# Fitting a minibinder to BH1768, change by change

The site on UPF0398 protein BH1768, from Bacillales, poses a mixed chemical problem. Aromatic rings lie among charged and polar groups, many of them on loops, so a binder must cover greasy surfaces without stranding groups that need water or a hydrogen bond.

Target sequence: MKVITLTGYKAHELGIFSHNHRGITYIKKAFEQQILALIEEGVEWFLISGQLGVELWAAEVVIKLKQTHPHIQLAVLTPFLEQESQWQEASRKKYHDILEAADFVDSITKRPYEGPAQLRLKNEYLVQKSDGLLVLYDEDKPGSPSYYLEVAKKRQQQEPYDIRLITPHDLEWIAQEDEMNDSVDIDNL

Starting minibinder, 85 residues: MRRITSERDLEEEQQMILDAINDVLRDGMDGGAEALRAVLAPAIERSLGSPEFRAIILRVLREHGPPGAYERAQRAYARALARRR

The two are predicted to dock like this:
């Protein structure tokens, strides 16, 4: 297993409308734990589409971990050209910083946005080009990650494909531990 | 290529809200109307204190939203503003 696609909910699907939201910290911690385990298993490439939300937060984790694991690589495979063109300045800057740090950047359809079919093709391509999927998803709250999972489950019918879930329960566990640590505040001891 | 809605005075939270709305309007995948409603509910609530930001949201819906979205948002704003009084 050498290549893993990283995905999950969009920020608005999680109700996250602030770059300083505590949920982002918990999500990144959960991804860091799983990405470190995947590195130990021999994973070398992490793929994202550049979608706002979990994908960009997970990419930030990969970029951070490159400092201590210089062999891992980040690829950004966008559904269409200039996907950030309609985003506000803050999101565009975060996105461009990630692209600048990525090891590979390309567009799947080589054209600007033309319709939802490009988004479906992106889901198919990222599953096709990876050995597994690490996804933040709750089956009780359907959303954009379900499209990746549909494609991934179809691939599993034909050949081995690894699907690893990060769930809201995993995030609740991390949040509970963090709140206990915050109430002690080791740095102030 | 051109930035669609860059308001230089918008706070980062307002920028994230606009990105979410524009993303849902572009996505067009299953549940489009439900997805738009889900993002608009918090967007409306978070824009009640800024007539300028509310006007931006309404303009985006008027120009790029599906049929009826602008009118439904106007009604939702009217209800939310009346409730604040």
């Amino acid at each position: 297993m050498k290549v893993i696609t990283l995905t999950g909910y969009k920020a608005h699907e999680l109700g996250i409308f602030s770059h300083n939201h505590r949920g982002i910290t918990y999500i990144k911690k959960a991804f860091e734990q799983q990405i470190l385990a995947l590195i130990e298993e021999g994973v070398e490439w992490f793929l994202i589409s550049g979608q706002l939300g979990v994908e960009l937060w997970a990419a930030e984790v990969v970029i951070k971990l490159k400092q201590t694991h210089p062999h891992i690589q980040l690829a950004v495979l966008t559904p269409f050209l200039e996907q950030e063109s309609q985003w506000q300045e803050a999101s565009r800057k975060k996105y461009h910083d990630i692209l600048e740090a990525a090891d590979f950047v390309d567009s799947i359809t080589k054209r600007p946005y033309e319709g939802p079919a490009q988004l479906r093709l992106k889901n198919e391509y990222l599953v096709q080009k990876s050995d597994g999927l690490l996804v933040l998803y709750d089956e009780d709250k359907p959303g954009s990650p379900s499209y990746y999972l549909e494609v991934a489950k179809k691939r599993q019918q034909q050949e081995p494909y690894d699907i690893r879930l990060i769930t809201p329960h995993d995030l609740e566990w991390i949040a509970q531990e963090d709140e206990m640590n915050d109430s002690v505040d080791i740095d102030n001891l | 290529m051109r930035r669609i809605t860059s308001e230089r005075d918008l706070e980062e939270e307002q920028q994230m809200i606009l990105d979410a709305i524009n993303d849902v309007l572009r996505d067009g995948m299953d549940g489009g109307a439900e997805a738009l409603r889900a993002v608009l509910a918090p967007a409306i609530e978070r824009s009640l204190g800024s007539p300028e930001f509310r006007a931006i949201i309404l303009r985006v819906l008027r120009e790029h939203g599906p049929p009826g979205a602008y009118e439904r948002a106007q009604r939702a704003y009217a209800r939310a503003l009346a409730r604040r009084r």

Every structure here was modelled, and every binding outcome was predicted from a model rather than measured. Each candidate was built from the best design so far, the incumbent, and compared with it. Changes always refer to the binder.

## 1. R3H, T5E and D23H

Binder residues R3 and T5 had no steady target contact, while D23, in helix 1, formed a salt bridge with target K10. The triple variant was predicted to bind far worse and was set aside. It yielded no reliable pose. Losing the salt bridge was a plausible cause, though the changes were not separated.

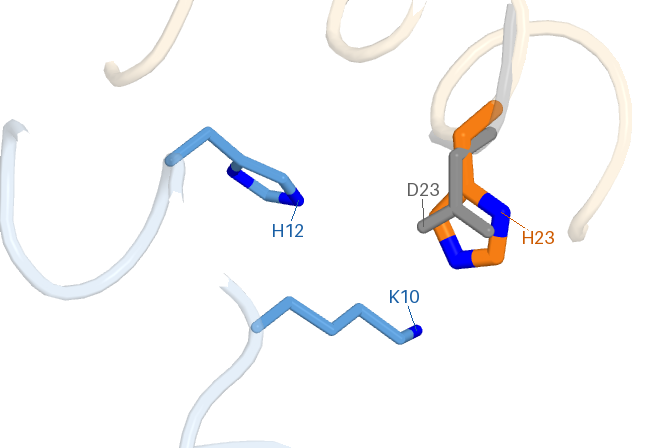
D23H beside target K10 and H12, with the old side chain gray, the new one orange and target residues blue. Dashes in these pictures mark polar contacts in a single prediction; the text follows the consensus of the predictions, so the two can differ.

## 2. V24I

V24, in helix 1, rested against target H12. With V24I in place, the binder was predicted to bind better, and it became the incumbent. Isoleucine met the same histidine, and its extra carbon probably filled the space beside the ring more snugly.

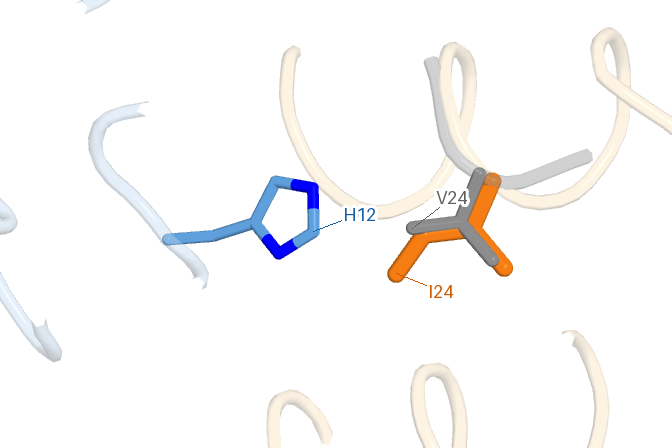
V24I beside target H12.

## 3. E12Q and M16D

In helix 1, E12 lay against target H19, and M16 covered target F17, S18 and H19. These changes left the design a far weaker predicted binder, and they were dropped. The complex could not be modelled with confidence. Pressing a charged aspartate against an aromatic patch was probably costly, but E12Q may have contributed.

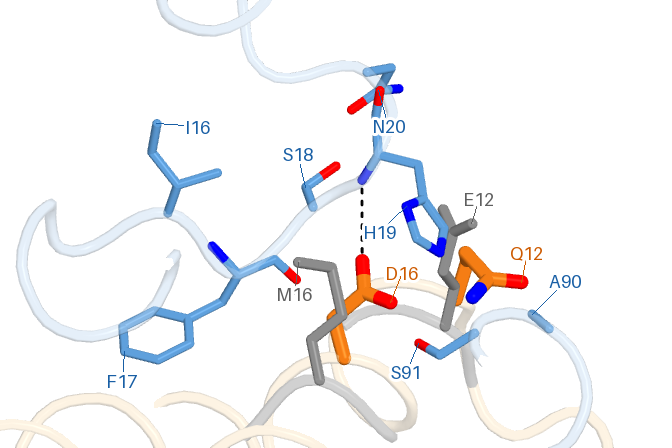
M16D and E12Q near target F17, S18 and H19.

## 4. E13D

E13, in helix 1, only grazed target F17. The predicted consequence of E13D for complex formation was a gain, and the change was carried forward. The shorter acid still only grazed F17, while binder D23 gained contact with target W87. The contacts at position 13 did not explain the improvement.

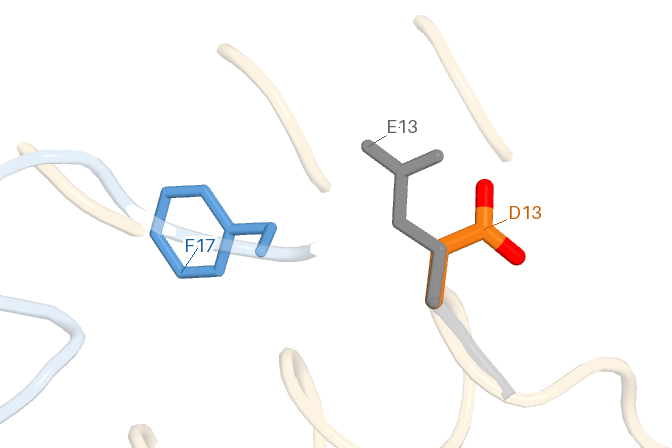
E13D beside target F17.

## 5. D13E, D30P and A35R

D13 in helix 1, D30 in the loop and A35 in helix 2 lightly touched target F17, Y147 and H12, respectively. Computed against the incumbent, the outcome was positive for binding. All three changes were kept, restoring glutamate at 13.

E13 and P30 remained marginal contacts, and R35 sat near target K10, a like charge. Binder D23 left target W87 for a salt bridge with K10 and a hydrogen bond to H12, while binder N22 lost a backbone hydrogen bond to target Q86. Proline may have stiffened the loop, but no single change could be credited.

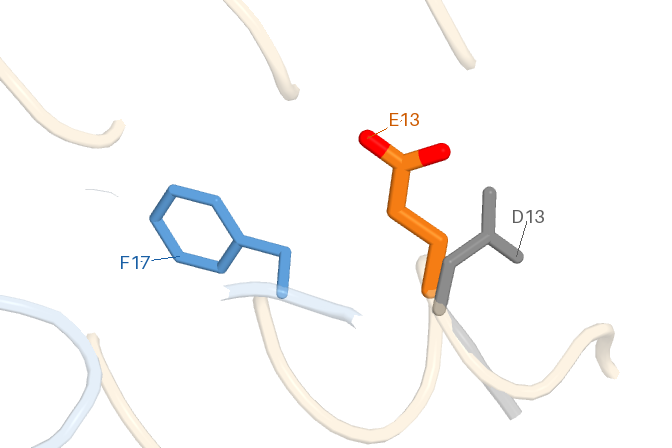
D13E beside target F17.

## 6. I24V

I24 leaned on target H12 from helix 1. The I24V variant was predicted to bind worse, so isoleucine stayed. Valine scarcely reached H12, and binder D23 lost its packing there, although binder V39 gained some. Together with candidate 2, this suggested that the larger side chain fitted the histidine better.

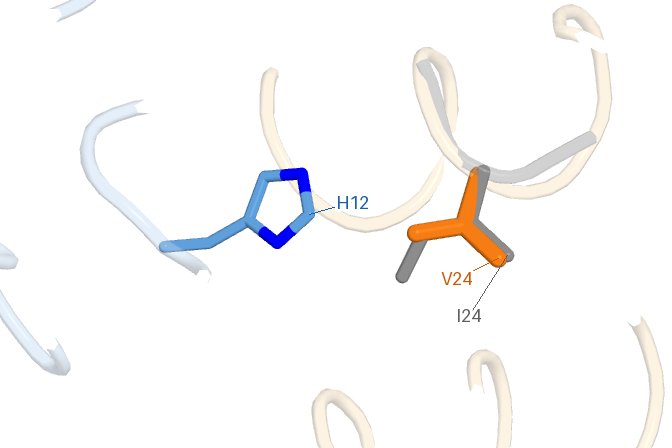
I24V beside target H12.

## 7. N22R

N22, in helix 1, brushed target Q86 and W87. With N22R in place, modelled binding was worse, and the incumbent stood. Arginine only skimmed target Q86 and Q88. New hydrogen bonds formed elsewhere, but binder Q15, L18 and D23 lost contacts, suggesting that the long side chain disturbed the seating of the helix.

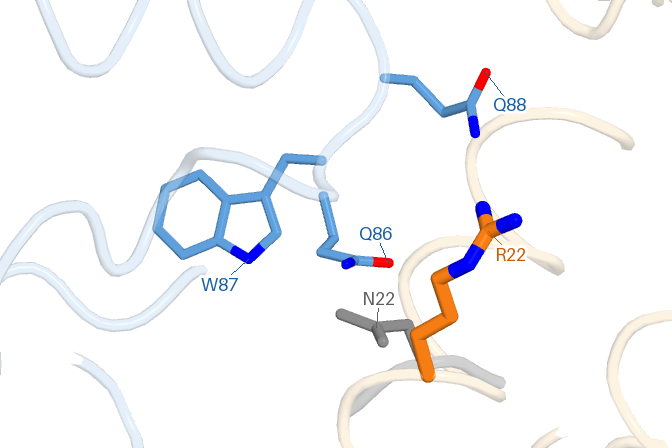
N22R near target Q86, W87 and Q88.

## 8. E12Y

E12 lay against target S18 and H19 and hydrogen-bonded to the H19 backbone. E12Y left a far weaker predicted binder and was discarded. Tyrosine kept those neighbours, reached target A90 and bonded to H19, but the backbone bond disappeared, as did the contact of binder M16 with S18. The ring may have been too bulky for this polar edge.

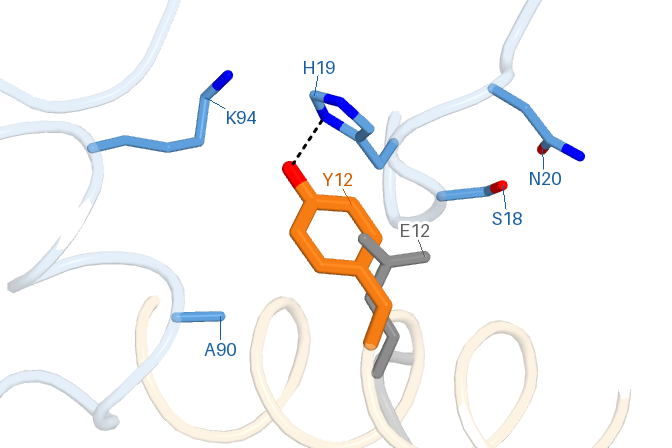
E12Y near target S18, H19 and A90.

## 9. D23L

D23 formed a salt bridge with target K10 and a hydrogen bond with target H12. The computed consequence of D23L was a loss of binding, so aspartate remained. Leucine instead touched target L52. That hydrophobic contact apparently could not repay the missing polar interactions.

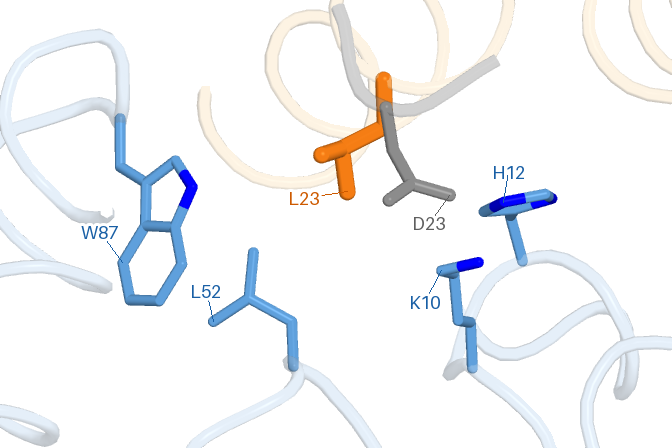
D23L among target K10, H12, L52 and W87.

## 10. M16Q and A20Q

Along helix 1, M16 covered target F17, S18 and H19, and A20 sat against target H12. Computed against the incumbent, the pair was strongly negative for binding and was rejected. No dependable pose emerged. Glutamine may have been too polar at 16, too large at 20, or both.

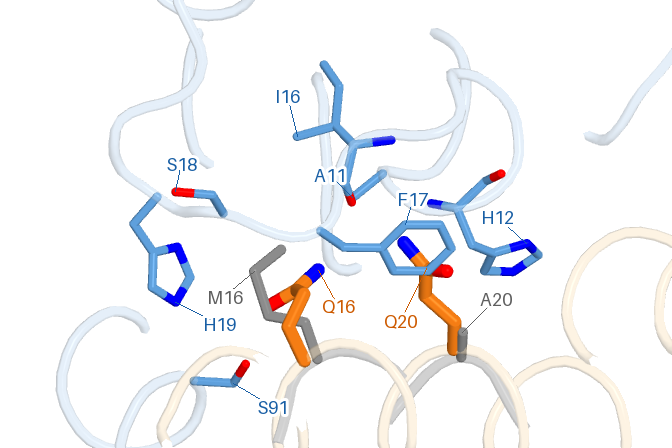
M16Q and A20Q laid onto the earlier design's pose, near target H12, F17, S18 and H19.

## 11. D27Q

D27, in the loop after helix 1, formed a salt bridge with target K10. The D27Q variant was expected to bind worse and was not kept. Glutamine made only glancing contact with target K10, P116 and L119, and binder M29 lost target G143 and S144. Removing the charge probably loosened the loop's hold.

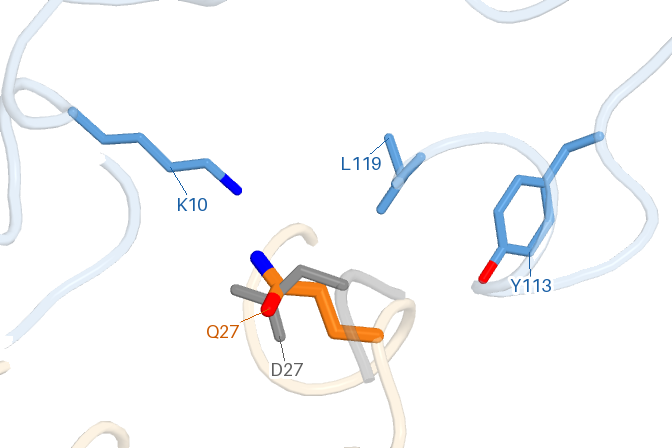
D27Q near target K10, Y113 and L119.

## 12. R3T

In the incumbent, R3 near the binder's N terminus touched target S85, Q86 and the like-charged R92, with hydrogen bonds to S85 and Q86. With R3T in place, predicted binding fell, so arginine stayed. Threonine retained only packing against Q86. The lost hydrogen bonds seemingly outweighed any relief from repulsion.

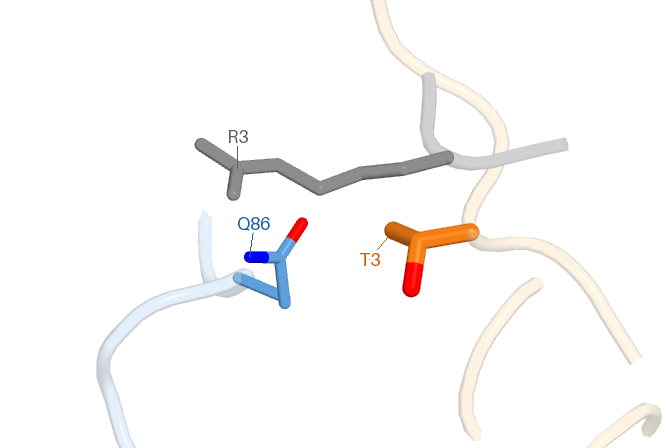
R3T beside target Q86, with the old binder laid onto the new pose.

## 13. D23E

D23 engaged both target K10 and H12. D23E left the design a weaker binder in the model and was dropped. Glutamate preserved the salt bridge but lost H12. Charge alone therefore seemed insufficient, with aspartate's shorter reach probably letting it serve both partners.

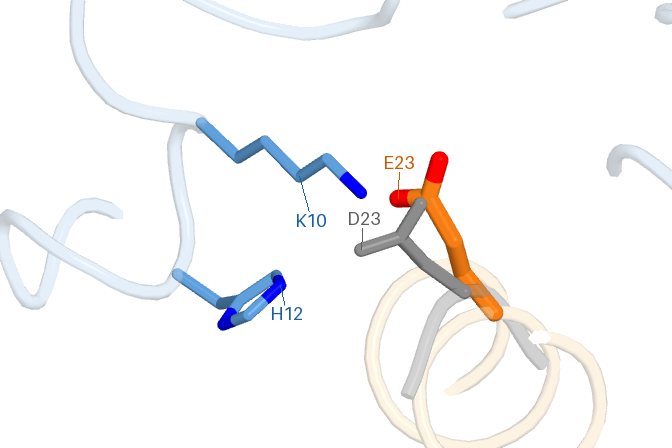
D23E beside target K10 and H12.

## 14. I17S and G28I

I17, in helix 1, pressed against target F17, while G28 in the loop just reached target P116. The predicted consequence for complex formation was a large loss, and neither change was kept. The binder could not be placed reliably. Serine may have removed hydrophobic cover, or isoleucine may have strained a turn suited to glycine.

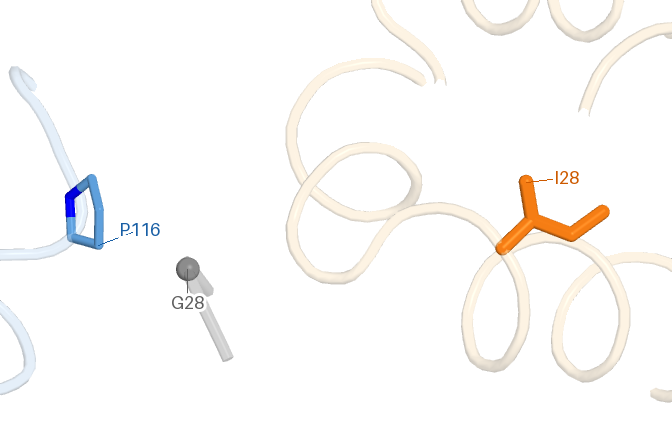
G28I laid onto the earlier design's pose, beside target P116.

## 15. I4T and Q15S

The backbone of I4, near the N terminus, hydrogen-bonded to target Q88. Q15, in helix 1, touched Q88 and bonded to the backbone of target A90. Computed against the incumbent, the pair was positive for binding and was carried forward.

T4 had no steady contact, and S15 kept only the packing against Q88. Binder E12 gained a hydrogen bond to target S18, while binder D27 lost its salt bridge. Smaller side chains may have let the helix settle differently, but the contacts offered no clear explanation.

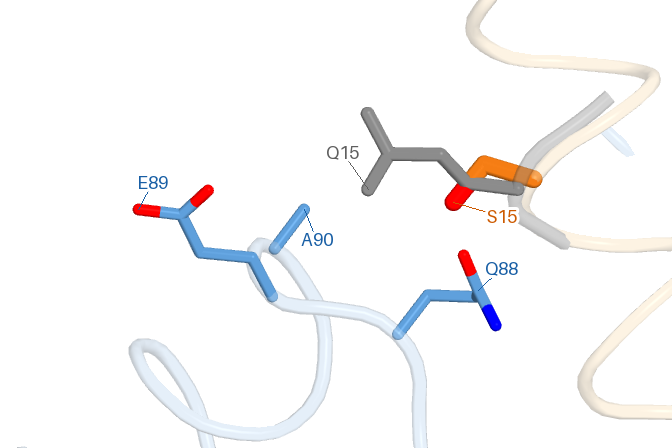
Q15S near target Q88, E89 and A90.

## 16. E13G and N22S

E13 grazed target F17, and N22 brushed target Q86 and W87. The double variant was predicted to bind far worse and was set aside. Both positions remained peripheral, while binder D27 traded a backbone hydrogen bond to target R120 for the K10 salt bridge. Glycine and serine favor helices poorly, so helix 1 may have been destabilized.

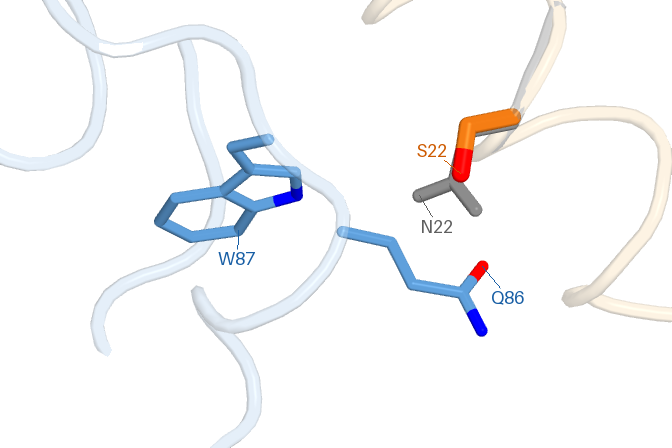
N22S near target Q86 and W87.

## 17. R26F

R26, at the end of helix 1, lay against target Y113 and bonded to it through its own backbone. With R26F in place, computed binding was far worse, and the incumbent stood. The binder adopted a different pose, with F26 against target I16, F17, S18 and H19. The new ring may have favored that patch at the expense of the original interface.

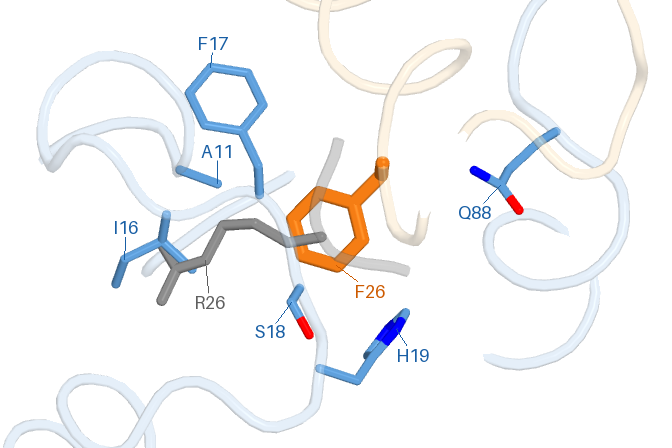
R26F near target I16, F17, H19 and Q88, with the old binder laid onto the new pose.

## 18. D19N and R26K

D19, midway along helix 1, nestled against target L52, W87 and Q88, bonding to S91 and the Q88 backbone. Binder R26 contacted target Y113. The changes left a far weaker predicted binder and were rejected.

Those contacts survived, and K26 added a hydrogen bond to target Q86, but binder E12 and D27 lost their bonds to target S18 and R120. Neutral asparagine may have accepted weaker hydrogen bonds than aspartate, though lysine's share remained unknown.

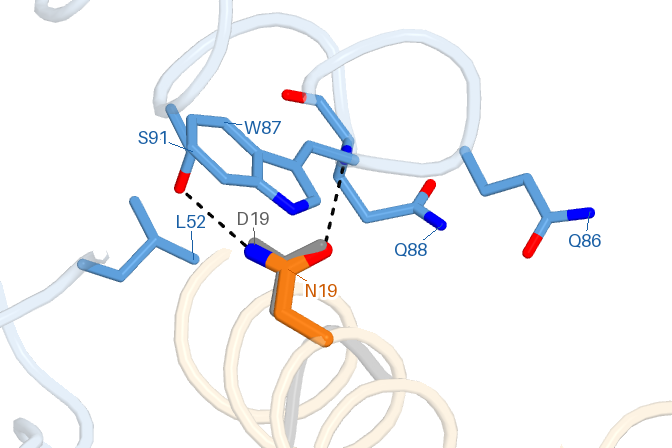
D19N among target L52, W87, Q88 and S91.

## The resulting design and its lessons

Candidate 15 was the best overall, with far better predicted binding than the start. It carried I4T, Q15S, V24I, D30P and A35R.

Final sequence: MRRTTSERDLEEEQSMILDAINDILRDGMPGGAERLRAVLAPAIERSLGSPEFRAIILRVLREHGPPGAYERAQRAYARALARRR

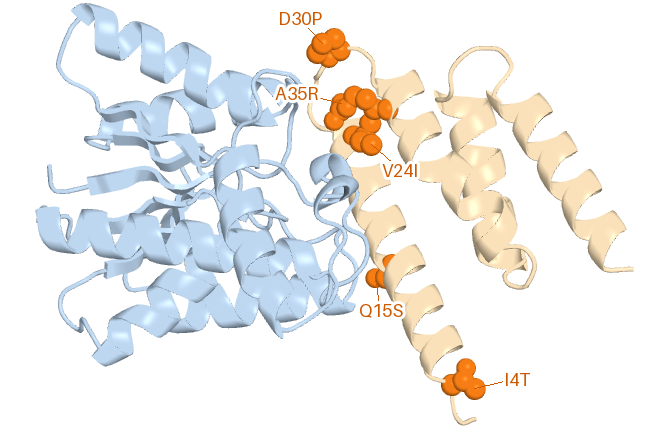
The final complex, with the target pale blue, the binder pale orange and side chains that differ from the start as orange spheres.

The predictions favored an interface carried by helix 1. Its nonpolar side chains covered the target's rings: M16 and I17 at target F17, and small A20 with I24 at target H12, where isoleucine outperformed valine. Its acids met polar partners: E12 at target S18 and H19, D19 at target Q88 and S91, and D23 between target K10 and H12. Binder R26, D27 and M29 extended the interface to target Y113, R120 and Y147, respectively.

The predictions disfavored aromatic rings at binder positions 12 and 26, arginine at 22, threonine at 3, glutamine at 27, and a longer or uncharged residue at 23. Less certainly, because those changes came in pairs, they argued against polar residues at 16, 17 and 20, a neutral residue at 19, and glycine within helix 1.